# Shaping a minibinder against a bacterial VOC family protein

The starting design is a helical minibinder of 89 residues, modelled against a bacterial VOC family protein.

Target: MSSSVRFATTVIYVDDLVAAIEFYRQAAGLEPQFYDEAAGFAELGAEKRLALAAHRAGDLMMPGAYNQHGQRVSAVELAFYADDVPAAYHRAVAAGASPLTPPREMPWGQTVAYAQSPEGTILGFVTQMPEADGA

Starting design: QTENERVYDRFQREMRRIIRSDLSKKEKIRALRRLQRKLLKYFRGRSERARRRARRIFDRFLRLFEKSSSFAYPYLVGYFLAEIKAVFQ

Computed backbone of the complex, before any changes:
């Protein structure tokens, strides 16, 4: 079945990204392994199982859907890799998720989609691009 | 369609090809450096301000790209393409 997913990371959307990076360093010993200050996105910990994002990053990825009535729809996103993002997205919606941003292909060829679980968590679905990560 | 638009469209297509390839991260960086040189050559003699902006944006992108994972691409590459597109405008 092409709708299967793999857990990628948790994204926490924050008011102050720099302060949040420092908080998780102090509170949990998680060091930033990737930090794009301009885009407002960071990945923490050796396995990058926690990501932090500024609100502008949420607006970029979920245009018109991330911010409703002046407030983000959720602080938390569970993000999944999927080989077939449309199939994974539609499976989530059929199971009871609410649409946020339907599947779309980004200019570099990665497909993304966002839904919201019944309890209000953002569910992100992203194609995993080829990576020869021997760094 | 203006010359800037055609050049940007070609740039975006070449970038898409490199990012989607099975090349190693190091090989992708080398290919993206070649693409950078083509872009900077285009702006030479047309707008030195655009050339300097494009160089700064690209250098920062490549440094971050080295450490990136596939999950980071929407933020990293998406922001980078928006910044580069603005240089053409």
């Amino acid at each position: 079945m092409s709708s299967s997913v793999r857990f990628a990371t948790t994204v926490i959307y924050v008011d102050d990204l720099v302060a949040a990076i420092e908080f998780y360093r102090q509170a949990a010993g998680l060091e930033p392994q990737f930090y794009d200050e301009a885009a407002g996105f960071a990945e923490l910990g050796a396995e990058k199982r926690l990501a932090l994002a500024a609100h502008r990053a949420g607006d970029l990825m979920m245009p018109g859907a991330y911010n409703q009535h002046g407030q983000r729809v959720s602080a938390v996103e569970l993000a999944f890799y999927a080989d077939d993002v449309p199939a994974a997205y539609h499976r989530a919606v059929a199971a009871g998720a609410s649409p946020l941003t339907p599947p779309r292909e980004m200019p570099w060829g990665q497909t993304v989609a966002y839904a919201q679980s019944p309890e209000g968590t953002i569910l992100g679905f992203v194609t995993q691009m080829p990576e020869a990560d021997g760094a | 369609q203006t010359e800037n638009e055609r050049v940007y469209d070609r740039f975006q297509r070449e970038m898409r090809r490199i990012i989607r390839s099975d090349l190693s991260k190091k090989e992708k960086i080398r290919a993206l450096r070649r693409l950078q040189r083509k872009l900077l050559k285009y702006f030479r003699g047309r707008s030195e301000r655009a050339r300097r902006r494009a160089r700064r944006i690209f250098d920062r992108f490549l440094r971050l790209f080295e450490k990136s994972s596939s999950f980071a691409y929407p933020y990293l590459v998406g922001y980078f393409l928006a910044e580069i597109k603005a240089v053409f405008q």

The binder's helix 4 lies across the target, with F71 against strand residues including target T9, V11 and Y81. Helix 1 meets the target's loop at P107 and W108, while helix 3 reaches target F34 and D36. All structures and outcomes here come from computation, and none has been measured. Each candidate is built on the current lead, initially the starting design.

## The approach to helix 4 and its first turns

R16->K + R60->H + S70->E + Y73->Q is predicted to diminish binding sharply. Binder S70 had hydrogen bonded to target Q110, M129 and E131, whereas glutamate bonds to target Q128 and brings a like charge near E131. Binder H60 reduces a salt bridge with target D36 to a hydrogen bond, and Q73 leaves target W108. Repulsion is one plausible cause among several.

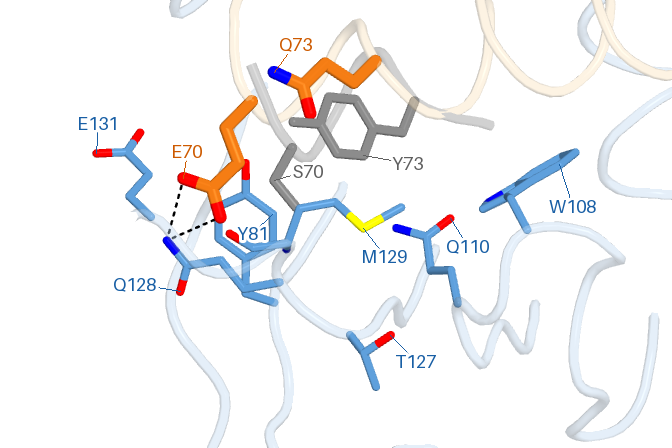
S70->E and Y73->Q near target W108, M129 and E131, with old side chains gray, new ones orange and target residues blue. The close-ups each come from a single predicted structure, whose polar contacts are dashed; the text goes by what most predictions agree on, which may be fewer bonds.

R20->K + A72->D + Y73->Q scores level with the lead and is not kept. Binder D72 approaches target E43 but also pairs with target K48, perhaps offsetting the repulsion. Since Y73->Q recurs here, it seems unlikely to explain the previous drop alone.

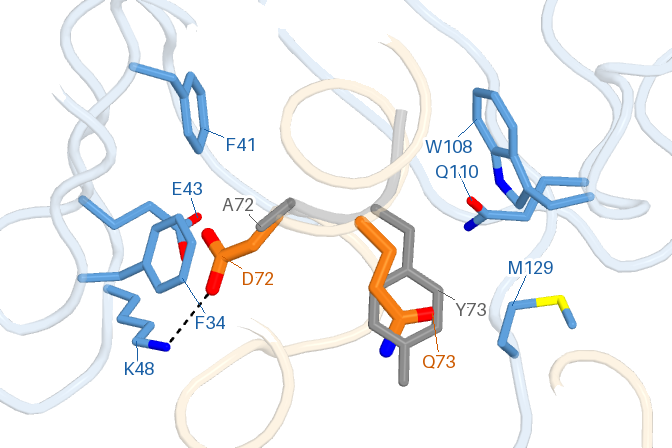
A72->D and Y73->Q with target F34, E43, K48 and M129.

For L64->W + P74->S, the predicted effect is strongly negative. Binder W64 adds a hydrogen bond to the backbone of target Y35, and S74 bonds to target Q110 while staying against M61 and W108. Binder Y73 loses target W108, but the contacts hardly explain so large a fall.

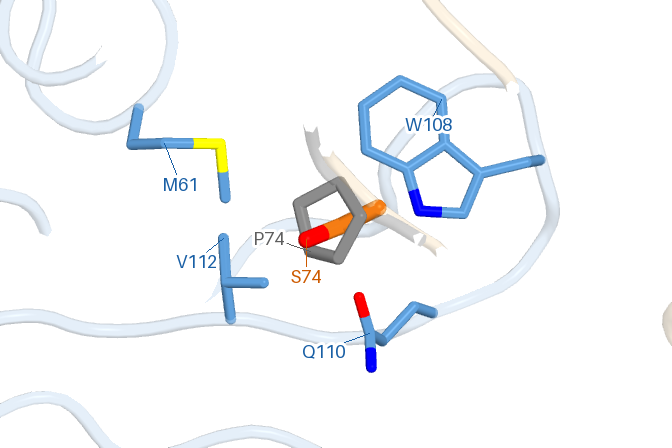
P74->S beside target M61, W108 and Q110.

## Around the target's W108 and F34

R20->M + V77->I is predicted to boost binding greatly and becomes the current lead. Binder M20 keeps arginine's neighbors, target W108, G109 and M129, and I77 still rests on W108. An uncharged chain and a larger branched one may suit this nonpolar patch better, though their contributions cannot be separated. Binder K28 also gains a salt bridge with target E131.

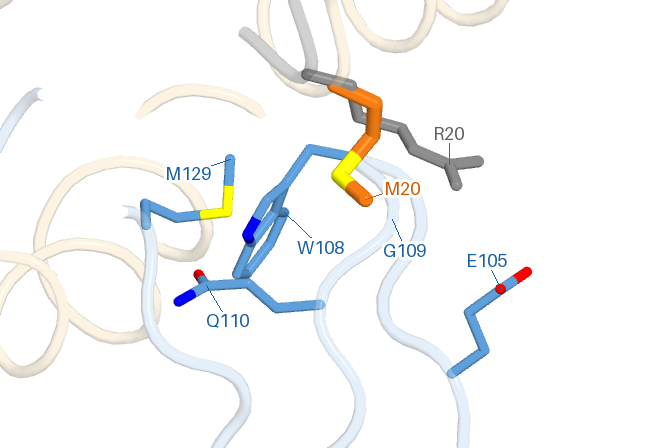
R20->M beside target W108, G109 and M129.

L64->A + Y79->T leaves predicted binding essentially unchanged, so the lead stands. Binder A64 still touches target F34 and D36, and T79 still reaches target A38 and A39. Neither site appears to require bulk.

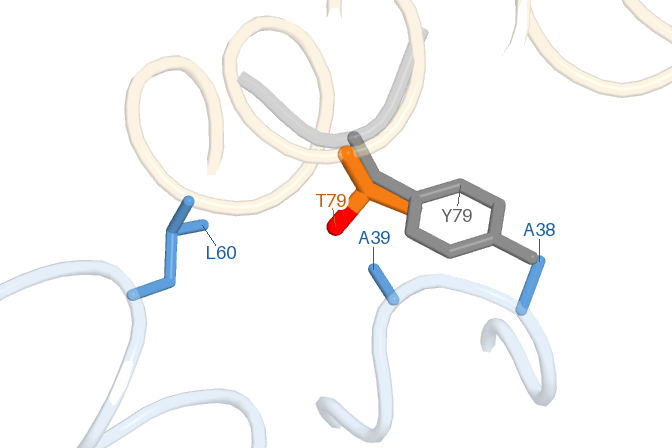
Y79->T next to target A38 and A39.

R60->N + G78->A scores below the lead. The methyl group of binder A78 adds contact with target L60 and W108, but N60 forfeits arginine's salt bridge to target D36. That lost charge pair may outweigh the added packing.

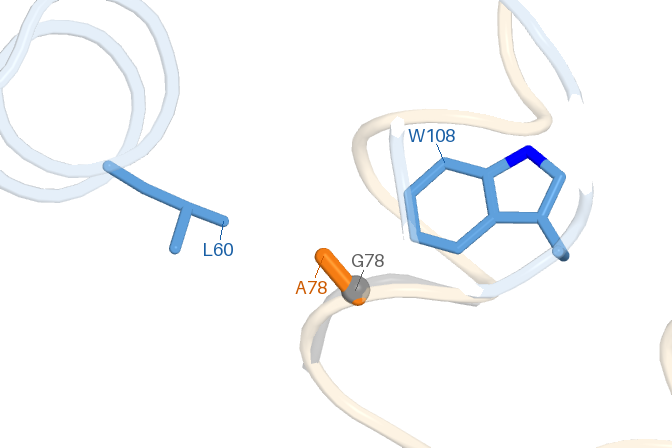
G78->A with target L60 and W108.

## Helix 4 and the target's strands

The predicted effect of L23->P + L64->A + F71->I + L76->A is negative. Unlike phenylalanine, binder I71 misses target V11, A79 and V126, and its backbone bond to target Y81 is gone. Binder A76 only grazes target F34. Poorer filling of the nonpolar surface is a reasonable inference, although no mutation is isolated.

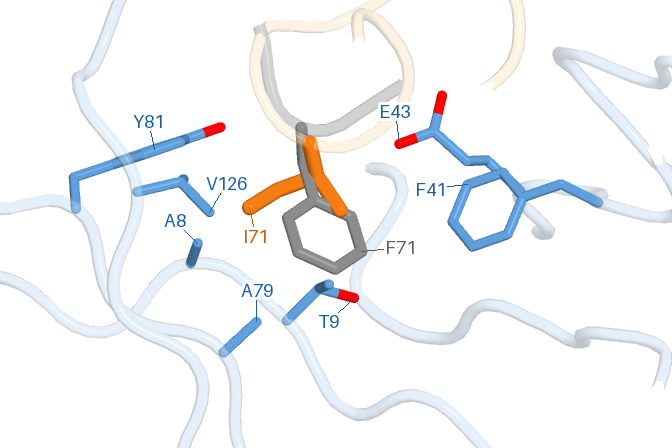
F71->I among target A8, T9, F41 and Y81.

K25->Y + K28->F + Y75->E scores far below the lead, and the binder shifts on the target. Binder F28 cannot keep lysine's salt bridge to target E131. Binder E75 puts a carboxylate among target F41, A57 and M61, close to the like charge of target E77. Both changes probably worsen the electrostatic fit.

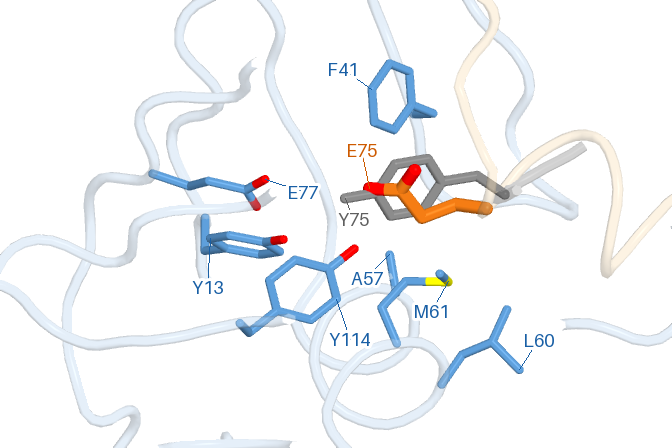
Y75->E near target F41, A57, M61 and E77.

L64->F + F71->K + P74->E + L81->F is predicted to diminish binding severely. Binder K71 forms a salt bridge with target E77 but gives up the ring's contacts with target F41, Y81 and V126. Binder E74 retains target M61 and loses W108. One ion pair may not repay the cost of placing these charges in largely nonpolar surroundings.

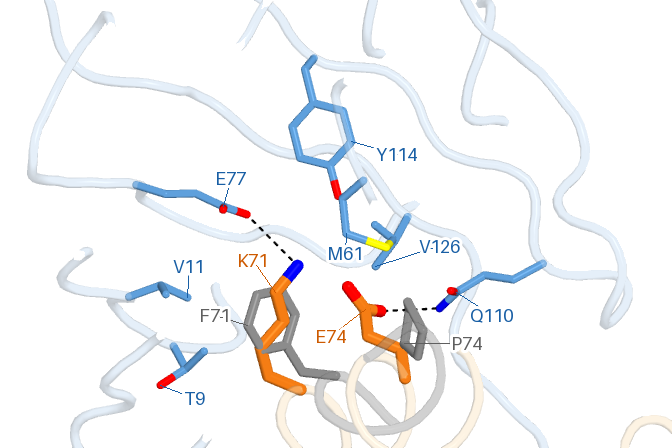
F71->K and P74->E with target T9, V11, M61 and E77.

## The target's loops at E105 and E131

R16->G + K25->Y + S69->Y + Y73->V scores below the lead. Binder G16 has no side chain to pair with target E105, Y69 drops serine's hydrogen bond to target E43, and V73 drops tyrosine's to target E131. Abandoning these acidic partners could account for the decline.

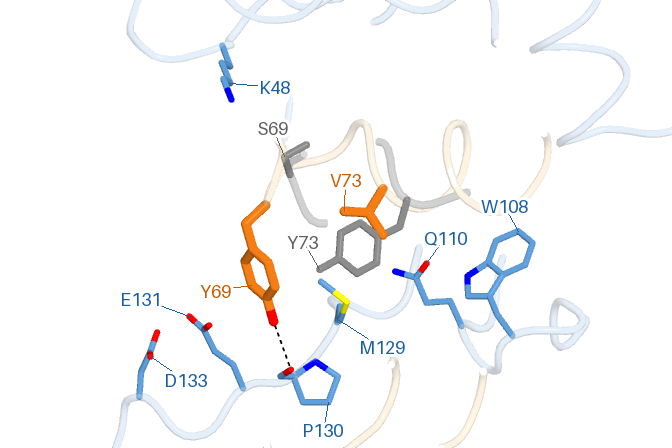
Y73->V and S69->Y near target Q110, M129 and E131.

With R16->K + L64->A + G78->A, the predicted effect is positive, and all three mutations enter the lead. Binder K16 preserves the salt bridge to target E105 and adds contact with G109, while A78 settles against target W108. Alanine also favors a helix more than glycine does. Each mutation appeared earlier in a discarded candidate, which shows how a combination can mask the value of its parts.

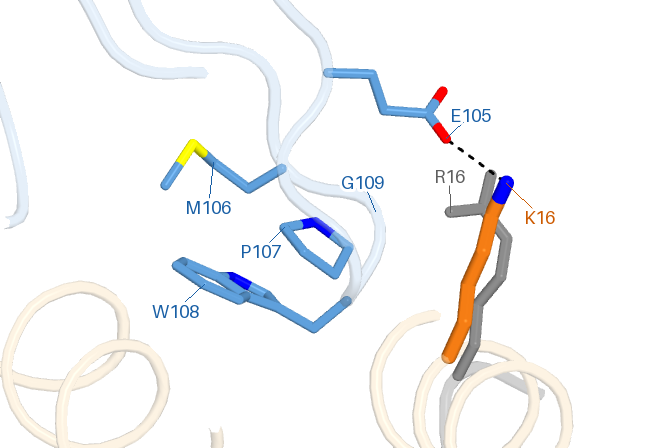
R16->K beside target E105, W108 and G109.

Q12->V + S68->V + Y73->R + P74->K is predicted to boost binding and becomes the current lead. Binder R73 replaces a hydrogen bond to target E131 with a salt bridge. Binder K74 extends along target M61 and W108 and hydrogen bonds to Y114, a partner that neither serine nor glutamate engaged. Binder V12 and V68 keep the existing contacts with target P107 and F34, respectively. The long basic chains plausibly help, but all four mutations share the result.

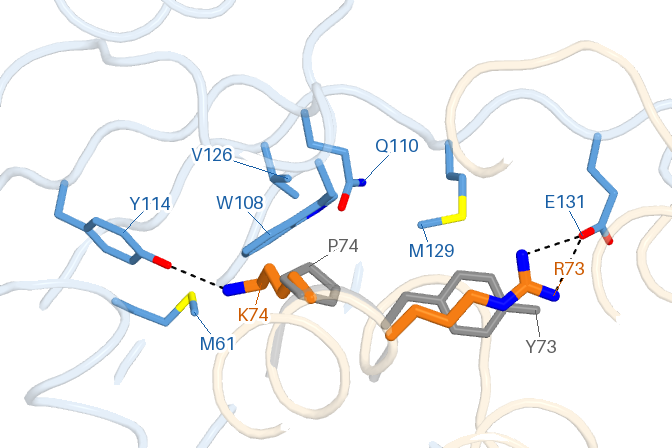
P74->K and Y73->R with target M61, W108, Y114 and E131.

## The rim of the interface

I19->T + L23->D + K25->R + V68->L scores below the lead. Binder T19 exchanges isoleucine's nonpolar contact with target W108 for a hydrogen bond to its backbone, and L81 loses target P107. Binder R25 gains a salt bridge to target E131 and L68 reaches target F41, but these gains may not make up for thinner cover over the W108 loop.

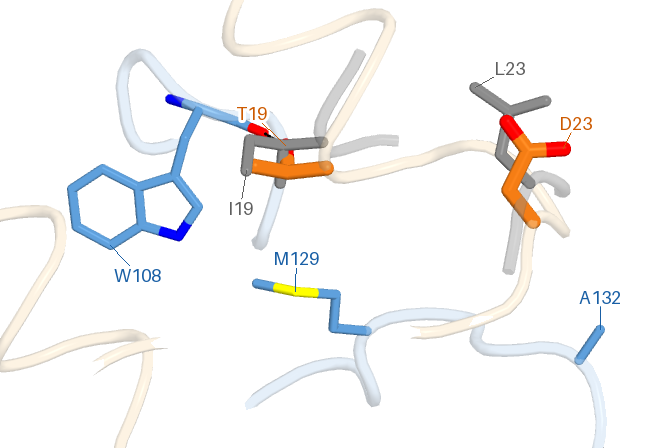
I19->T and L23->D near target W108, M129 and A132.

S24->T + Q36->M makes no appreciable difference to predicted binding and is set aside. Binder T24 touches target A132 and G134, near the chain's end, while binder position 36 has no stable partner before or after. Such peripheral positions seem to matter little.

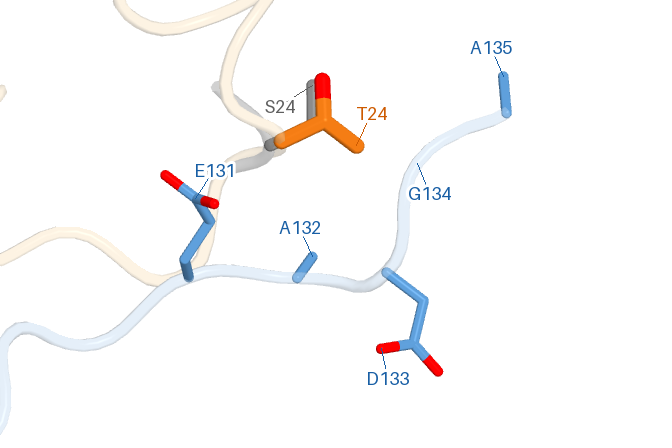
S24->T beside target A132 and G134.

K25->R + K67->R + S70->R also scores on a par with the lead, which is retained. Binder R67 swaps a backbone bond with target K48 for one to the backbone of Q33. Binder R70 bonds to the backbone of target M129. Its tolerance suggests that the earlier glutamate's charge was more troublesome than its size.

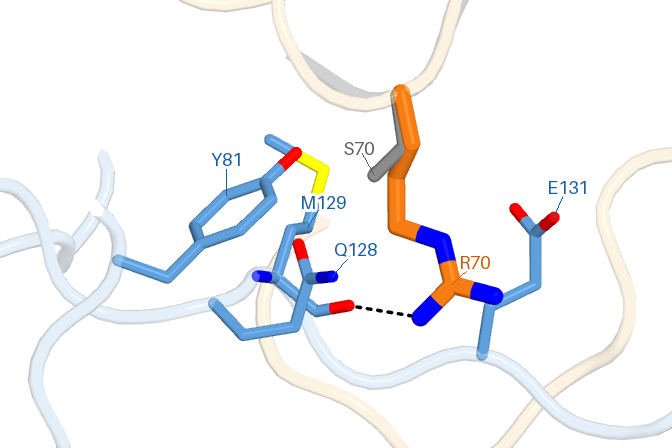
S70->R near target Q128, M129 and E131.

L23->D + S69->H + L76->F + A78->T is predicted to diminish binding and is dropped. Binder F76 reaches additional neighbors, target A39 and F41, but H69 loses serine's side-chain bond to target E43. Binder T78 keeps alanine's contacts while being less suited to a helix. More contact does not ensure a better prediction.

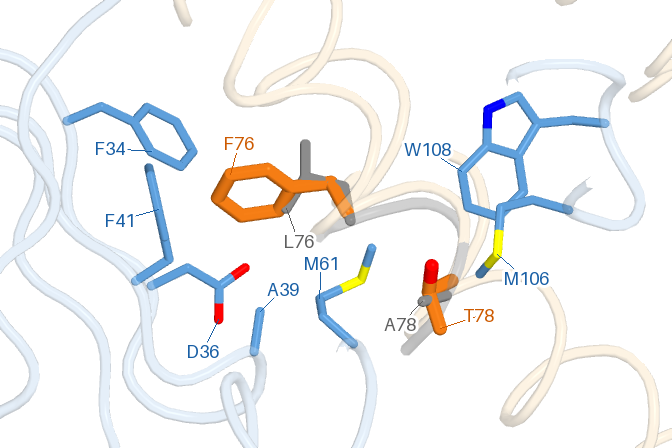
L76->F and A78->T with target F34, A39, F41 and W108.

## What the target asks of a binder

The best design carries Q12->V + R16->K + R20->M + L64->A + S68->V + Y73->R + P74->K + V77->I + G78->A. It scores far above the start, with a confidently predicted interface.

Final design: QTENERVYDRFVREMKRIIMSDLSKKEKIRALRRLQRKLLKYFRGRSERARRRARRIFDRFLRAFEKVSSFARKYLIAYFLAEIKAVFQ

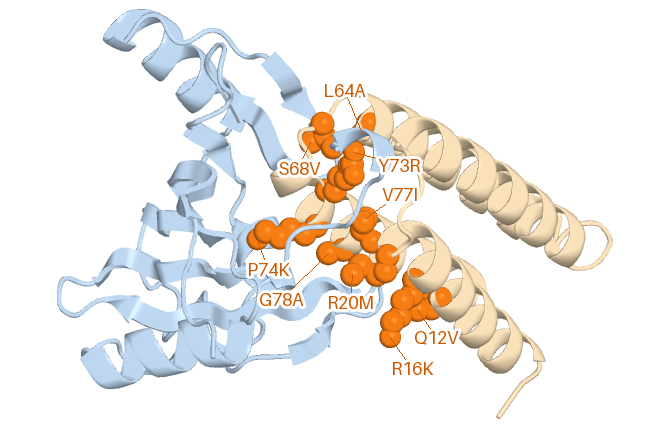
The final complex, with the target pale blue, the binder pale orange and side chains that differ from the start as orange spheres.

The predictions favor an aromatic core on helix 4, with binder F71 against the target's strands and Y75 against target F41, A57 and M61. Around the target's W108 loop they favor nonpolar binder residues: I19, M20, I77 and a small A78. Alanine suffices at binder position 64.

Polar groups fare best with specific partners: binder K16 with target E105, R73 with target E131, K74 with target Y114, and S69 with target E43. Binder R60 also appears worth keeping.

The predictions argue against glutamate at binder positions 70, 74 and 75, against replacing the ring at 71, and against stripping away partners for the target's acidic residues. Because every candidate combined mutations, these preferences for individual positions remain inferences.